Interviewer: How does a binder grip a patch of helices and loops where charged side chains and exposed backbone both need partners once water is displaced? The target is the Ner winged helix-turn-helix DNA-binding domain-containing protein, and the binder is a nanobody.

Target sequence: MMNGKEVISADWHRIDIVAALHKRGMTMRGLSEDAGLKPDTLKNALARSYPKGERIIAGALNVDPASIWPSRYMRKAS

Starting binder: QVQLVESGGGMVQPGGSLRLSCAASGFTFSDYIMSWVRRAPGKGPEWVSTILSRTGRTSYADSVKGRFTISRDNAKNTLYLQMNSLKPEDTALYYCATNTIGGDRRGIHWGQGTQVTVSS

This is the structural model for those sequences.
Amino acid sequence: MMNGKEVISADWHRIDIVAALHKRGMTMRGLSEDAGLKPDTLKNALARSYPKGERIIAGALNVDPASIWPSRYMRKAS
Amino acid sequence: QVQLVESGGGMVQPGGSLRLSCAASGFTFSDYIMSWVRRAPGKGPEWVSTILSRTGRTSYADSVKGRFTISRDNAKNTLYLQMNSLKPEDTALYYCATNTIGGDRRGIHWGQGTQVTVSS
């Protein structure tokens, strides 16, 4: 059991992100190419902060990027 | 300013058809994926259909596949949803949606929605 993982798992797991796209008939590579990026570029958003890629993925899922990656958009108040 | 305006909703009997439109302005429409999302009373948003920007590939929720057709006219900055064989469970407020449009990390734009009511 991992306390830090529970805070970070407010973020969607990358498998769930890919599955959500697949349920909508999309793939990471296809979405990357549709956005005018190299096929493997968009998946960088699964591994690290990448605001452009985050917007593309979240847009394809019709949610804000902060809903998928709260940890990347959470600003500490102090 | 980004603007999305849905229209074409109304009341229809089961088995009927409607064609929804979404007029877009304030961004380069042809560069963006577009989706239809619906919200039935007392329920959260449900994805309906998506059309990609460059390839034009379409996809549909299982609940509407074979009955609904998404299309776009990039020259008119307009997104469409042809809805056939409508069922009472299709009753909802229908929105078109896109991701924004600039560098803002919050990027979902929605219209005000158009109401579709299917009842006998």

Designer: Every structure and binding effect here is computed, not measured. Each design is compared with the best so far, the reference. Numbering runs sequentially along each chain, without an antibody scheme.

Interviewer: The binder's R105, in CDR3, has no steady target contact. Does the R105->Y design hold on more tightly?

Designer: Seemingly not; its predicted grip loosens. The complex cannot be placed reliably, so contacts do not explain the loss.

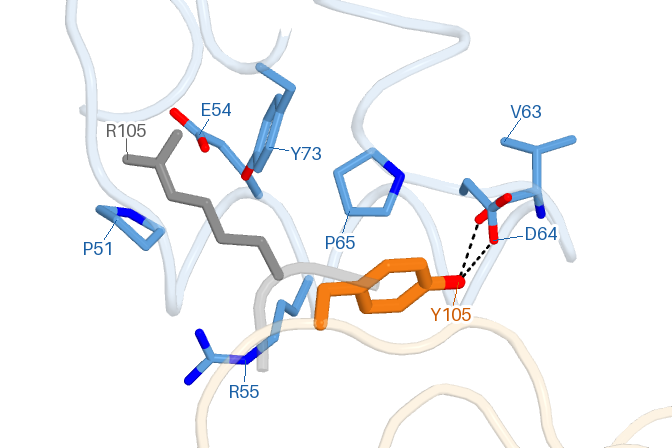
R105->Y, with the old side chain gray, the new one orange, and target residues including P51, R55 and Y73 blue. Each close-up shows one of several predicted models, with close polar atoms joined by dashes; the text counts only contacts that most of the models share.

Interviewer: In CDR3, N99 hydrogen-bonds to the target's R55 backbone and rests against R55 and G59, while G103 has no lasting partner. Is N99->S with G103->D a gain or a loss?

Designer: A predicted gain, and both swaps enter the reference. S99 only grazes those residues, and D103 finds no steady partner. The contacts offer no clear reason, and neither swap can take the credit alone.

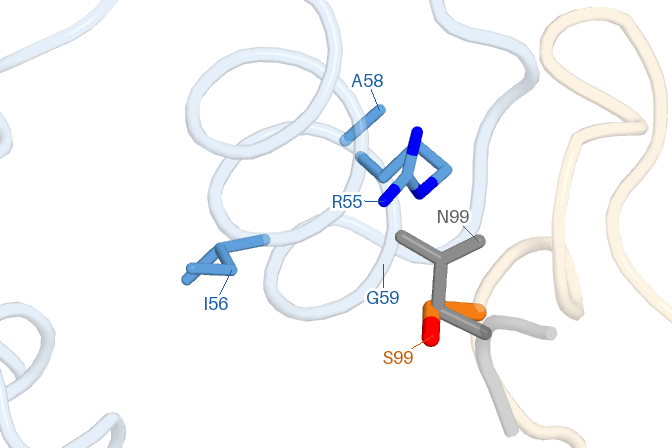
N99->S beside target R55 and G59.

Interviewer: S35 in CDR1 hydrogen-bonds to target N62, and R105 now leans on target Y73. Does S35->G with R105->S make a weaker binder?

Designer: Yes, far weaker in the prediction, with no dependable pose. Losing either contact could be responsible.

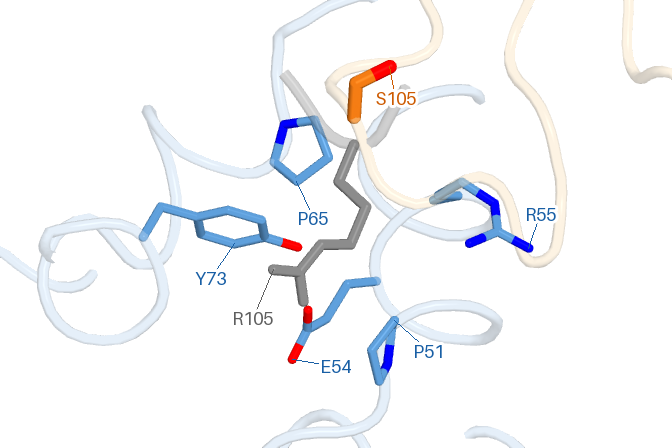
R105->S overlaid on the reference pose, near target P51 and Y73.

Interviewer: S59 in CDR2 hydrogen-bonds to the target's R24 backbone. Would S59->T be expected to raise or lower binding?

Designer: Raise it, most likely, and this becomes the reference. Threonine keeps the bond and also packs against target G25, probably through its extra methyl group.

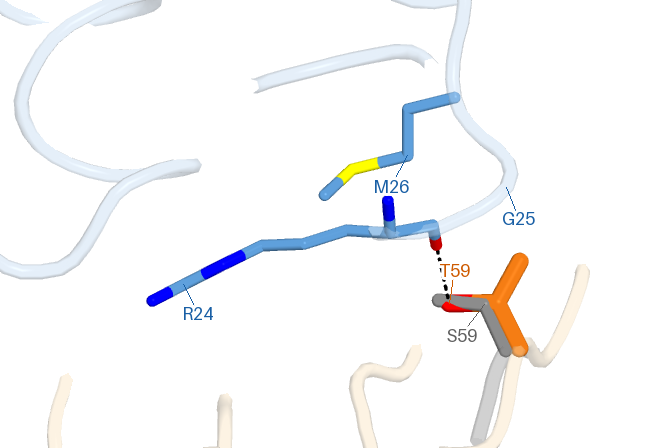
S59->T beside target R24, G25 and M26.

Interviewer: Would S35->G alone, removing the hydroxyl that bonds to target N62, bind better or worse?

Designer: Far worse than the reference, as modelled. Glycine makes no steady contact, and the binder's S99 loses touch with target G59. That small hydrogen-bonding side chain appears to be an anchor.

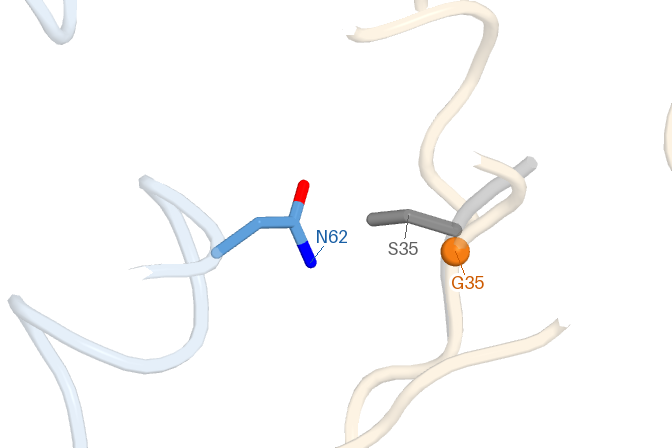
S35->G beside target N62.

Interviewer: R54 in CDR2 bonds through its backbone to target D34 and lies along target D34, A35 and G36. Following R54->H, how does the binder compare?

Designer: It is predicted to bind far worse, and no reliable arrangement emerges. A short ring may be unable to cover the surface that arginine's flexible chain does.

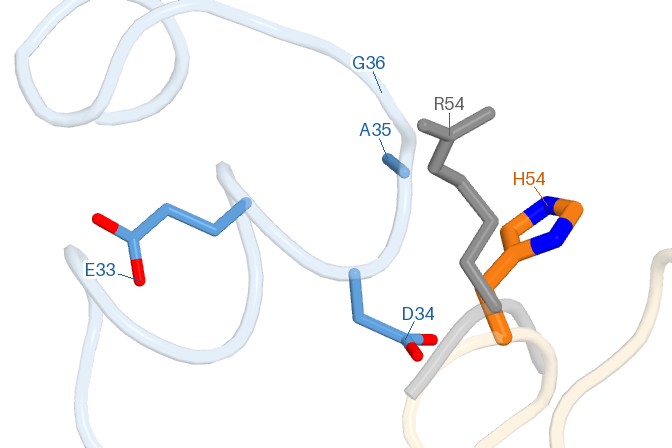
R54->H near target D34, A35 and G36.

Interviewer: I33 in CDR1 just brushes target L31, D34 and A60. Does I33->V hold on more tightly?

Designer: Seemingly not; the computed grip loosens. Valine still skims L31 and D34 but misses A60, suggesting that even this light nonpolar contact is useful.

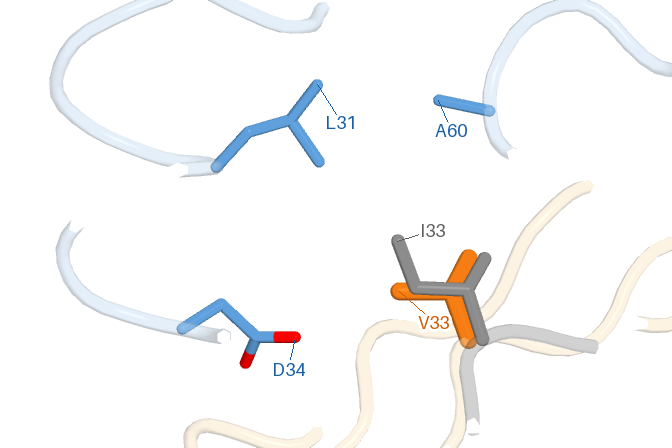
I33->V among target L31, D34 and A60.

Interviewer: I108 in CDR3 sits against target N62 and V63, and its backbone bonds to target D64. Is I108->S a gain or a loss?

Designer: A predicted loss. Serine keeps the D64 bond and adds hydrogen bonds to the backbone of N62 and V63. Such bonds must compete with water, and probably cannot repay the lost hydrophobic packing.

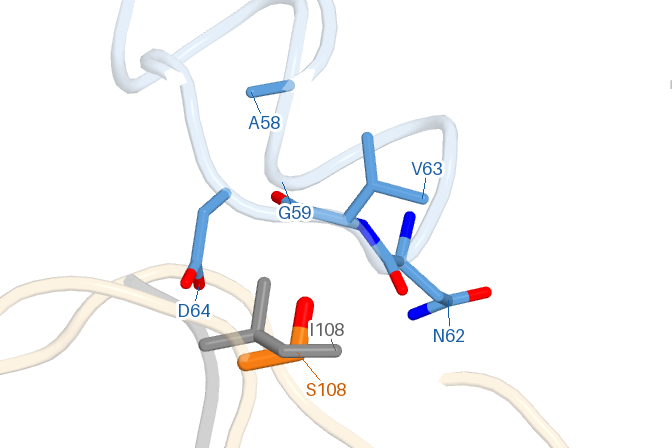
I108->S beside target N62, V63 and D64.

Interviewer: Does R54->I, replacing the arginine that lies along target D34 to G36, weaken the binder?

Designer: Yes, greatly, by prediction, and its placement is uncertain. Neither a branched hydrocarbon nor histidine substitutes, so arginine's reach or its charge near the acidic D34 may matter.

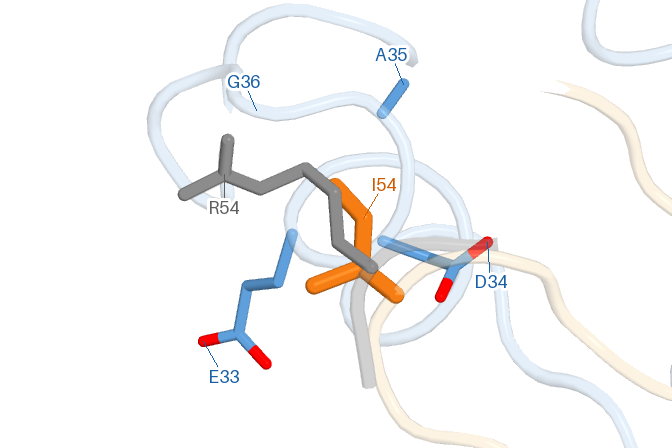
R54->I near target E33, D34 and G36.

Interviewer: The binder's T59 bonds to the target's R24 backbone and touches G25. Would T59->L be expected to raise or lower binding?

Designer: Lower it sharply, most likely. Leucine contacts target G25 and M26 but forfeits the hydrogen bond. The hydroxyl shared by serine and threonine seems worth more than added bulk.

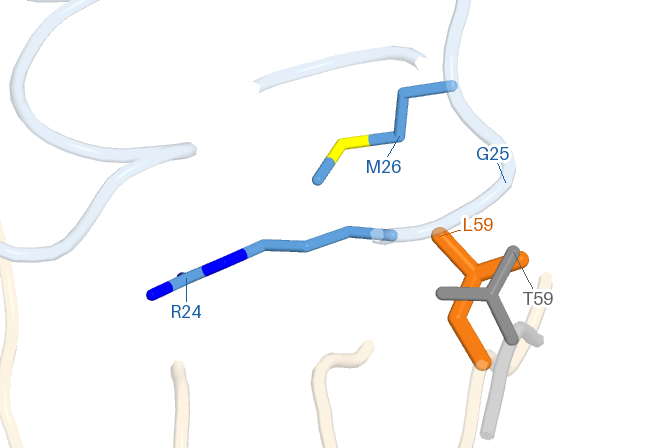
T59->L beside target R24, G25 and M26.

Interviewer: L52 in CDR2 presses on target D34, and A97 in CDR3 hardly reaches target N62. Would L52->K with A97->S bind better or worse?

Designer: Far worse in the prediction, without a trustworthy pose. Lysine near an aspartate does not guarantee a salt bridge, and leucine's packing may be missed, though A97->S could share the blame.

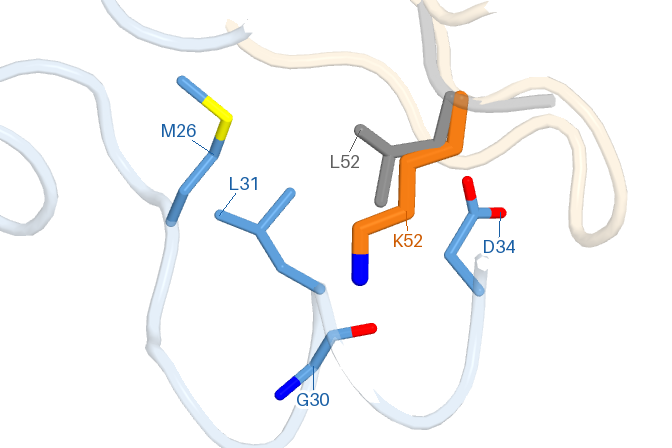
L52->K overlaid on the reference pose, near target M26, L31 and D34.

Interviewer: I33 lightly meets target L31, D34 and A60, while the backbone of G102 in CDR3 bonds to target R55. Following I33->K with G102->E, how does the binder compare?

Designer: Its computed binding is far worse, and the pose is unresolved. Burying lysine in a largely nonpolar spot could be costly, as could losing glycine's flexibility.

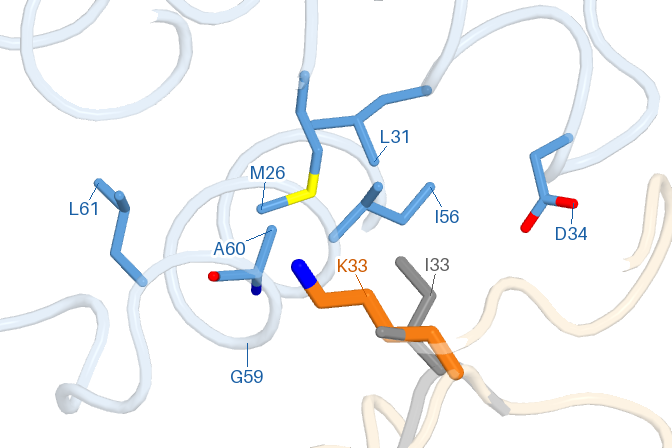
I33->K overlaid on the reference pose, near target L31, D34 and A60.

Interviewer: S53 in CDR2 bonds to target D34 through both backbone and side chain, and T100 in CDR3 rests on target R55. Does S53->G with T100->I hold on more tightly?

Designer: Seemingly not; the modelled grip loosens. G53 keeps only the backbone bond, and I100 has no stable contact, although the binder's I101 now meets R55. The missing hydroxyl at D34 is a plausible cause, but is not isolated.

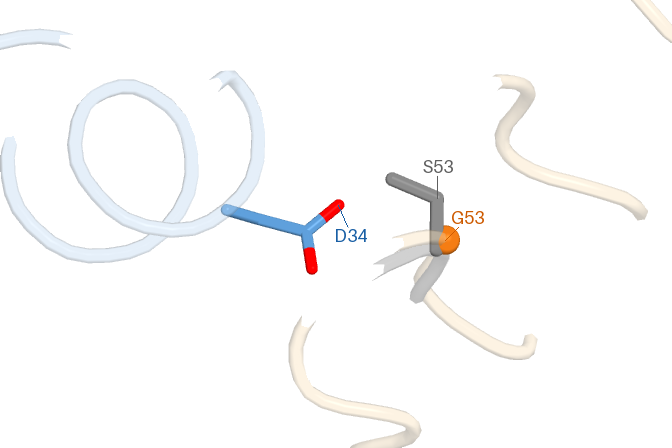
S53->G beside target D34.

Interviewer: T59 engages target R24 and G25, and I108 engages target N62 to D64. Is T59->E with I108->N a gain or a loss?

Designer: A large predicted loss, with no convincing pose. It removes both a hydroxyl and a hydrophobic side chain that the single swaps suggest are useful, so both changes may contribute.

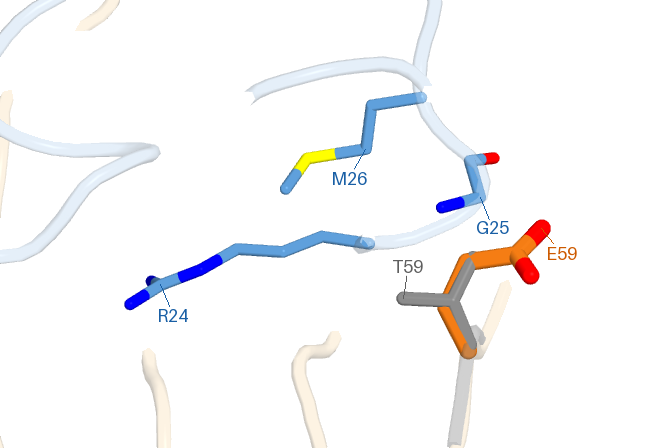
T59->E overlaid on the reference pose, near target R24, G25 and M26.

Interviewer: The binder's R105 lies against target Y73. Does R105->T make a weaker binder?

Designer: Yes, weaker as computed. Threonine has no lasting contact, while the binder's I101 picks up target R55. Tyrosine also fares worse here, before the Y73 contact exists, so arginine's charge or flexibility may matter beyond that contact.

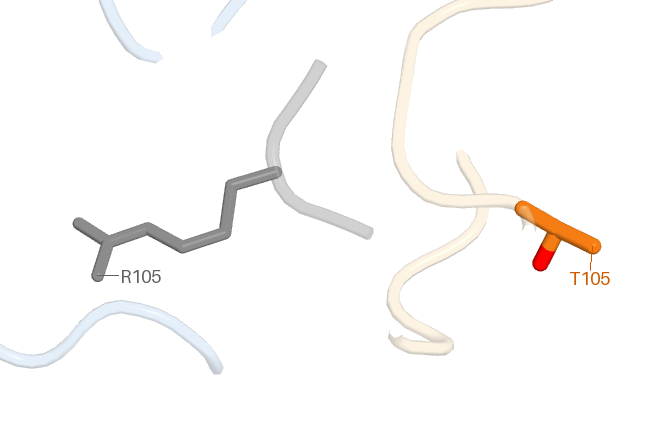
R105->T with the old binder overlaid on the new pose, and no target residue close enough to draw.

Interviewer: T55 in CDR2 packs against target D34 and bonds to it through backbone and hydroxyl, while T59 meets target R24 and G25. Would T55->Y with T59->S be expected to raise or lower binding?

Designer: Lower it greatly, most likely. Y55 retains only the backbone bond, S59 keeps R24 but loses G25, and the binder's R54 leaves target A35 and G36. Tyrosine may crowd the loop, but the other swap also undoes an earlier gain.

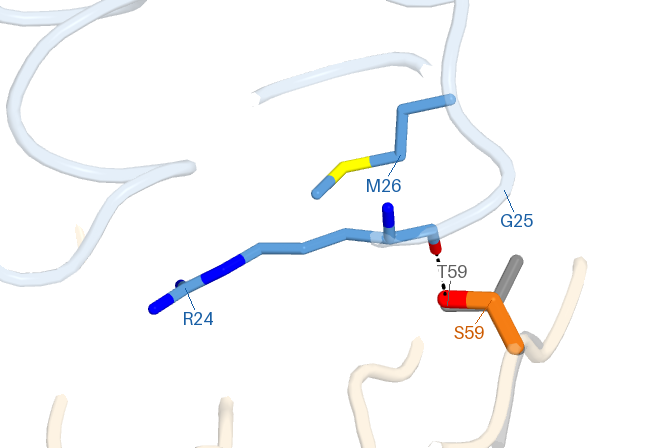
T59->S beside target R24, G25 and M26.

Interviewer: G107 in CDR3 makes only glancing contact with target D64. Would G107->R bind better or worse?

Designer: Far better, by prediction, and it becomes the reference. Arginine lies against D64, where opposite charges plausibly help, though no salt bridge is evident. The binder's Y32 and S99 also settle against target R55, and its R106 against target A66, while S99 leaves target G59. The benefit may therefore be spread across the interface.

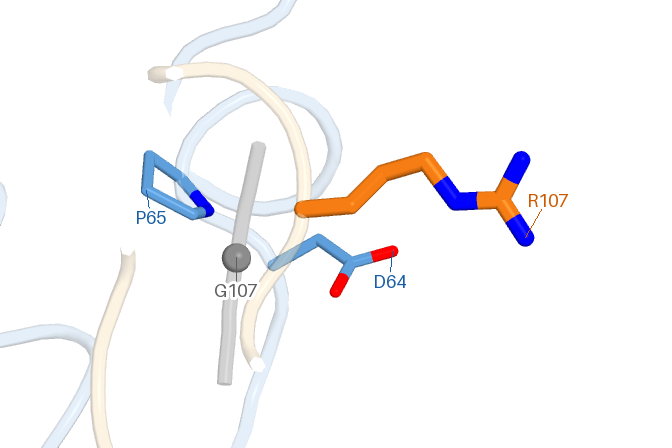
G107->R beside target D64 and P65.

Interviewer: The binder's S35 bonds to target N62, and its T55 to target D34. Following S35->Y with T55->N, how does it compare?

Designer: It is expected to bind far worse, and cannot be positioned with confidence. Tyrosine may be too large for serine's place, and asparagine may not reproduce threonine's bonding geometry; the effects cannot be separated.

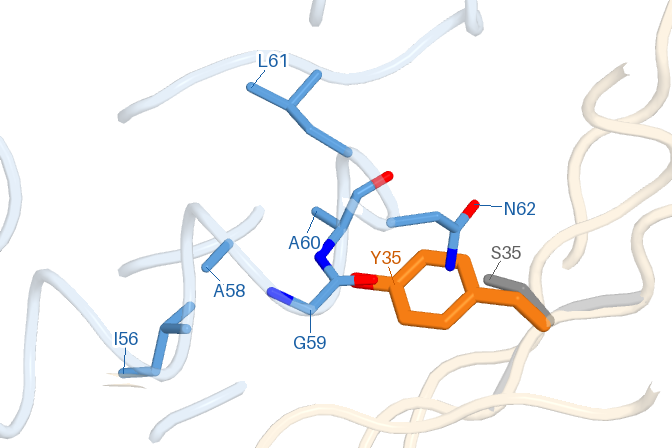
S35->Y overlaid on the reference pose, near target G59, A60 and N62.

Interviewer: R106 in CDR3 packs against target A66 and Y73, bonding backbone to backbone with A66 and through its side chain to Y73's backbone. Does R106->F weaken the binder?

Designer: Yes, predicted binding is weaker. The pose shifts, and phenylalanine contacts target R55, A58, G59 and V63 to P65. The binder's L52 and I101 gain target M26 and R55 respectively, but its Y32, V37 and T50 lose target R55, N62 and M26. The new packing apparently cannot replace arginine's hydrogen bonds and the original fit.

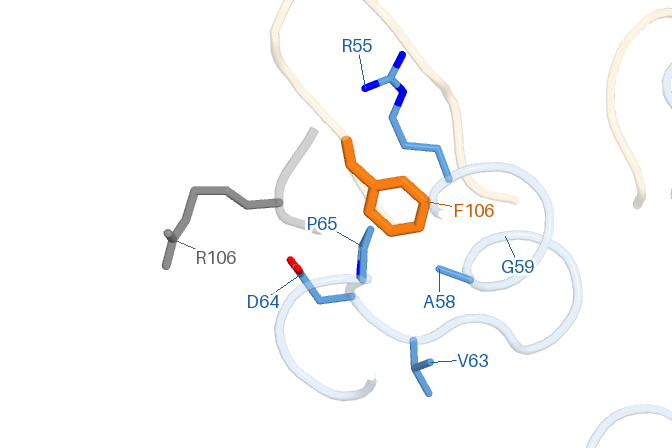
R106->F with the old binder overlaid on the new pose, near target R55, V63 and P65.

Interviewer: Which design ranks best overall?

Designer: The one carrying S59->T, N99->S, G103->D and G107->R. It is predicted to bind far better than the start, with a confidently modelled interface.

Final binder: QVQLVESGGGMVQPGGSLRLSCAASGFTFSDYIMSWVRRAPGKGPEWVSTILSRTGRTTYADSVKGRFTISRDNAKNTLYLQMNSLKPEDTALYYCATSTIGDDRRRIHWGQGTQVTVSS

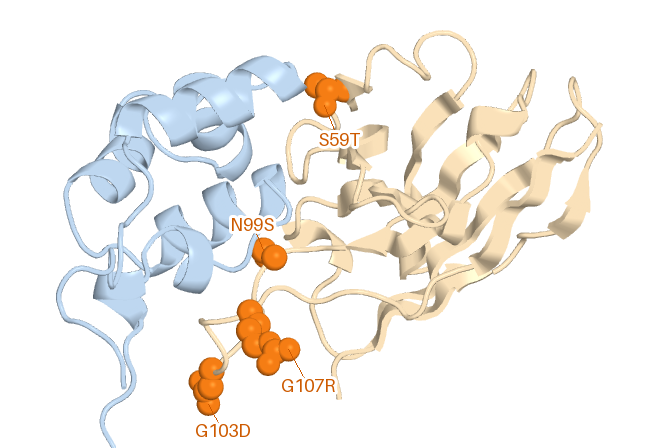
The whole final complex, with the target pale blue, the binder pale orange, and side chains that differ from the start as orange spheres.

Interviewer: What does this target want from a binder?

Designer: The predictions favor small hydroxyl side chains at the polar anchors: S35 for target N62, and T59 for the target's R24 backbone and G25. Around target D34, they favor a CDR2 with long, positive R54, nonpolar L52 and hydroxyl-bearing S53 and T55, though the evidence for those last three comes from paired swaps.

They also favor isoleucine at binder positions 33 and 108, and arginines at 105, 106 and 107, which in the final complex meet target P51, A66 with Y73, and D64 respectively. S99 and D103 are supported only as a pair.

They argue against removing the anchoring hydroxyls, putting bulky residues in their place, replacing those arginines, or trading hydrophobic packing for extra hydrogen bonds.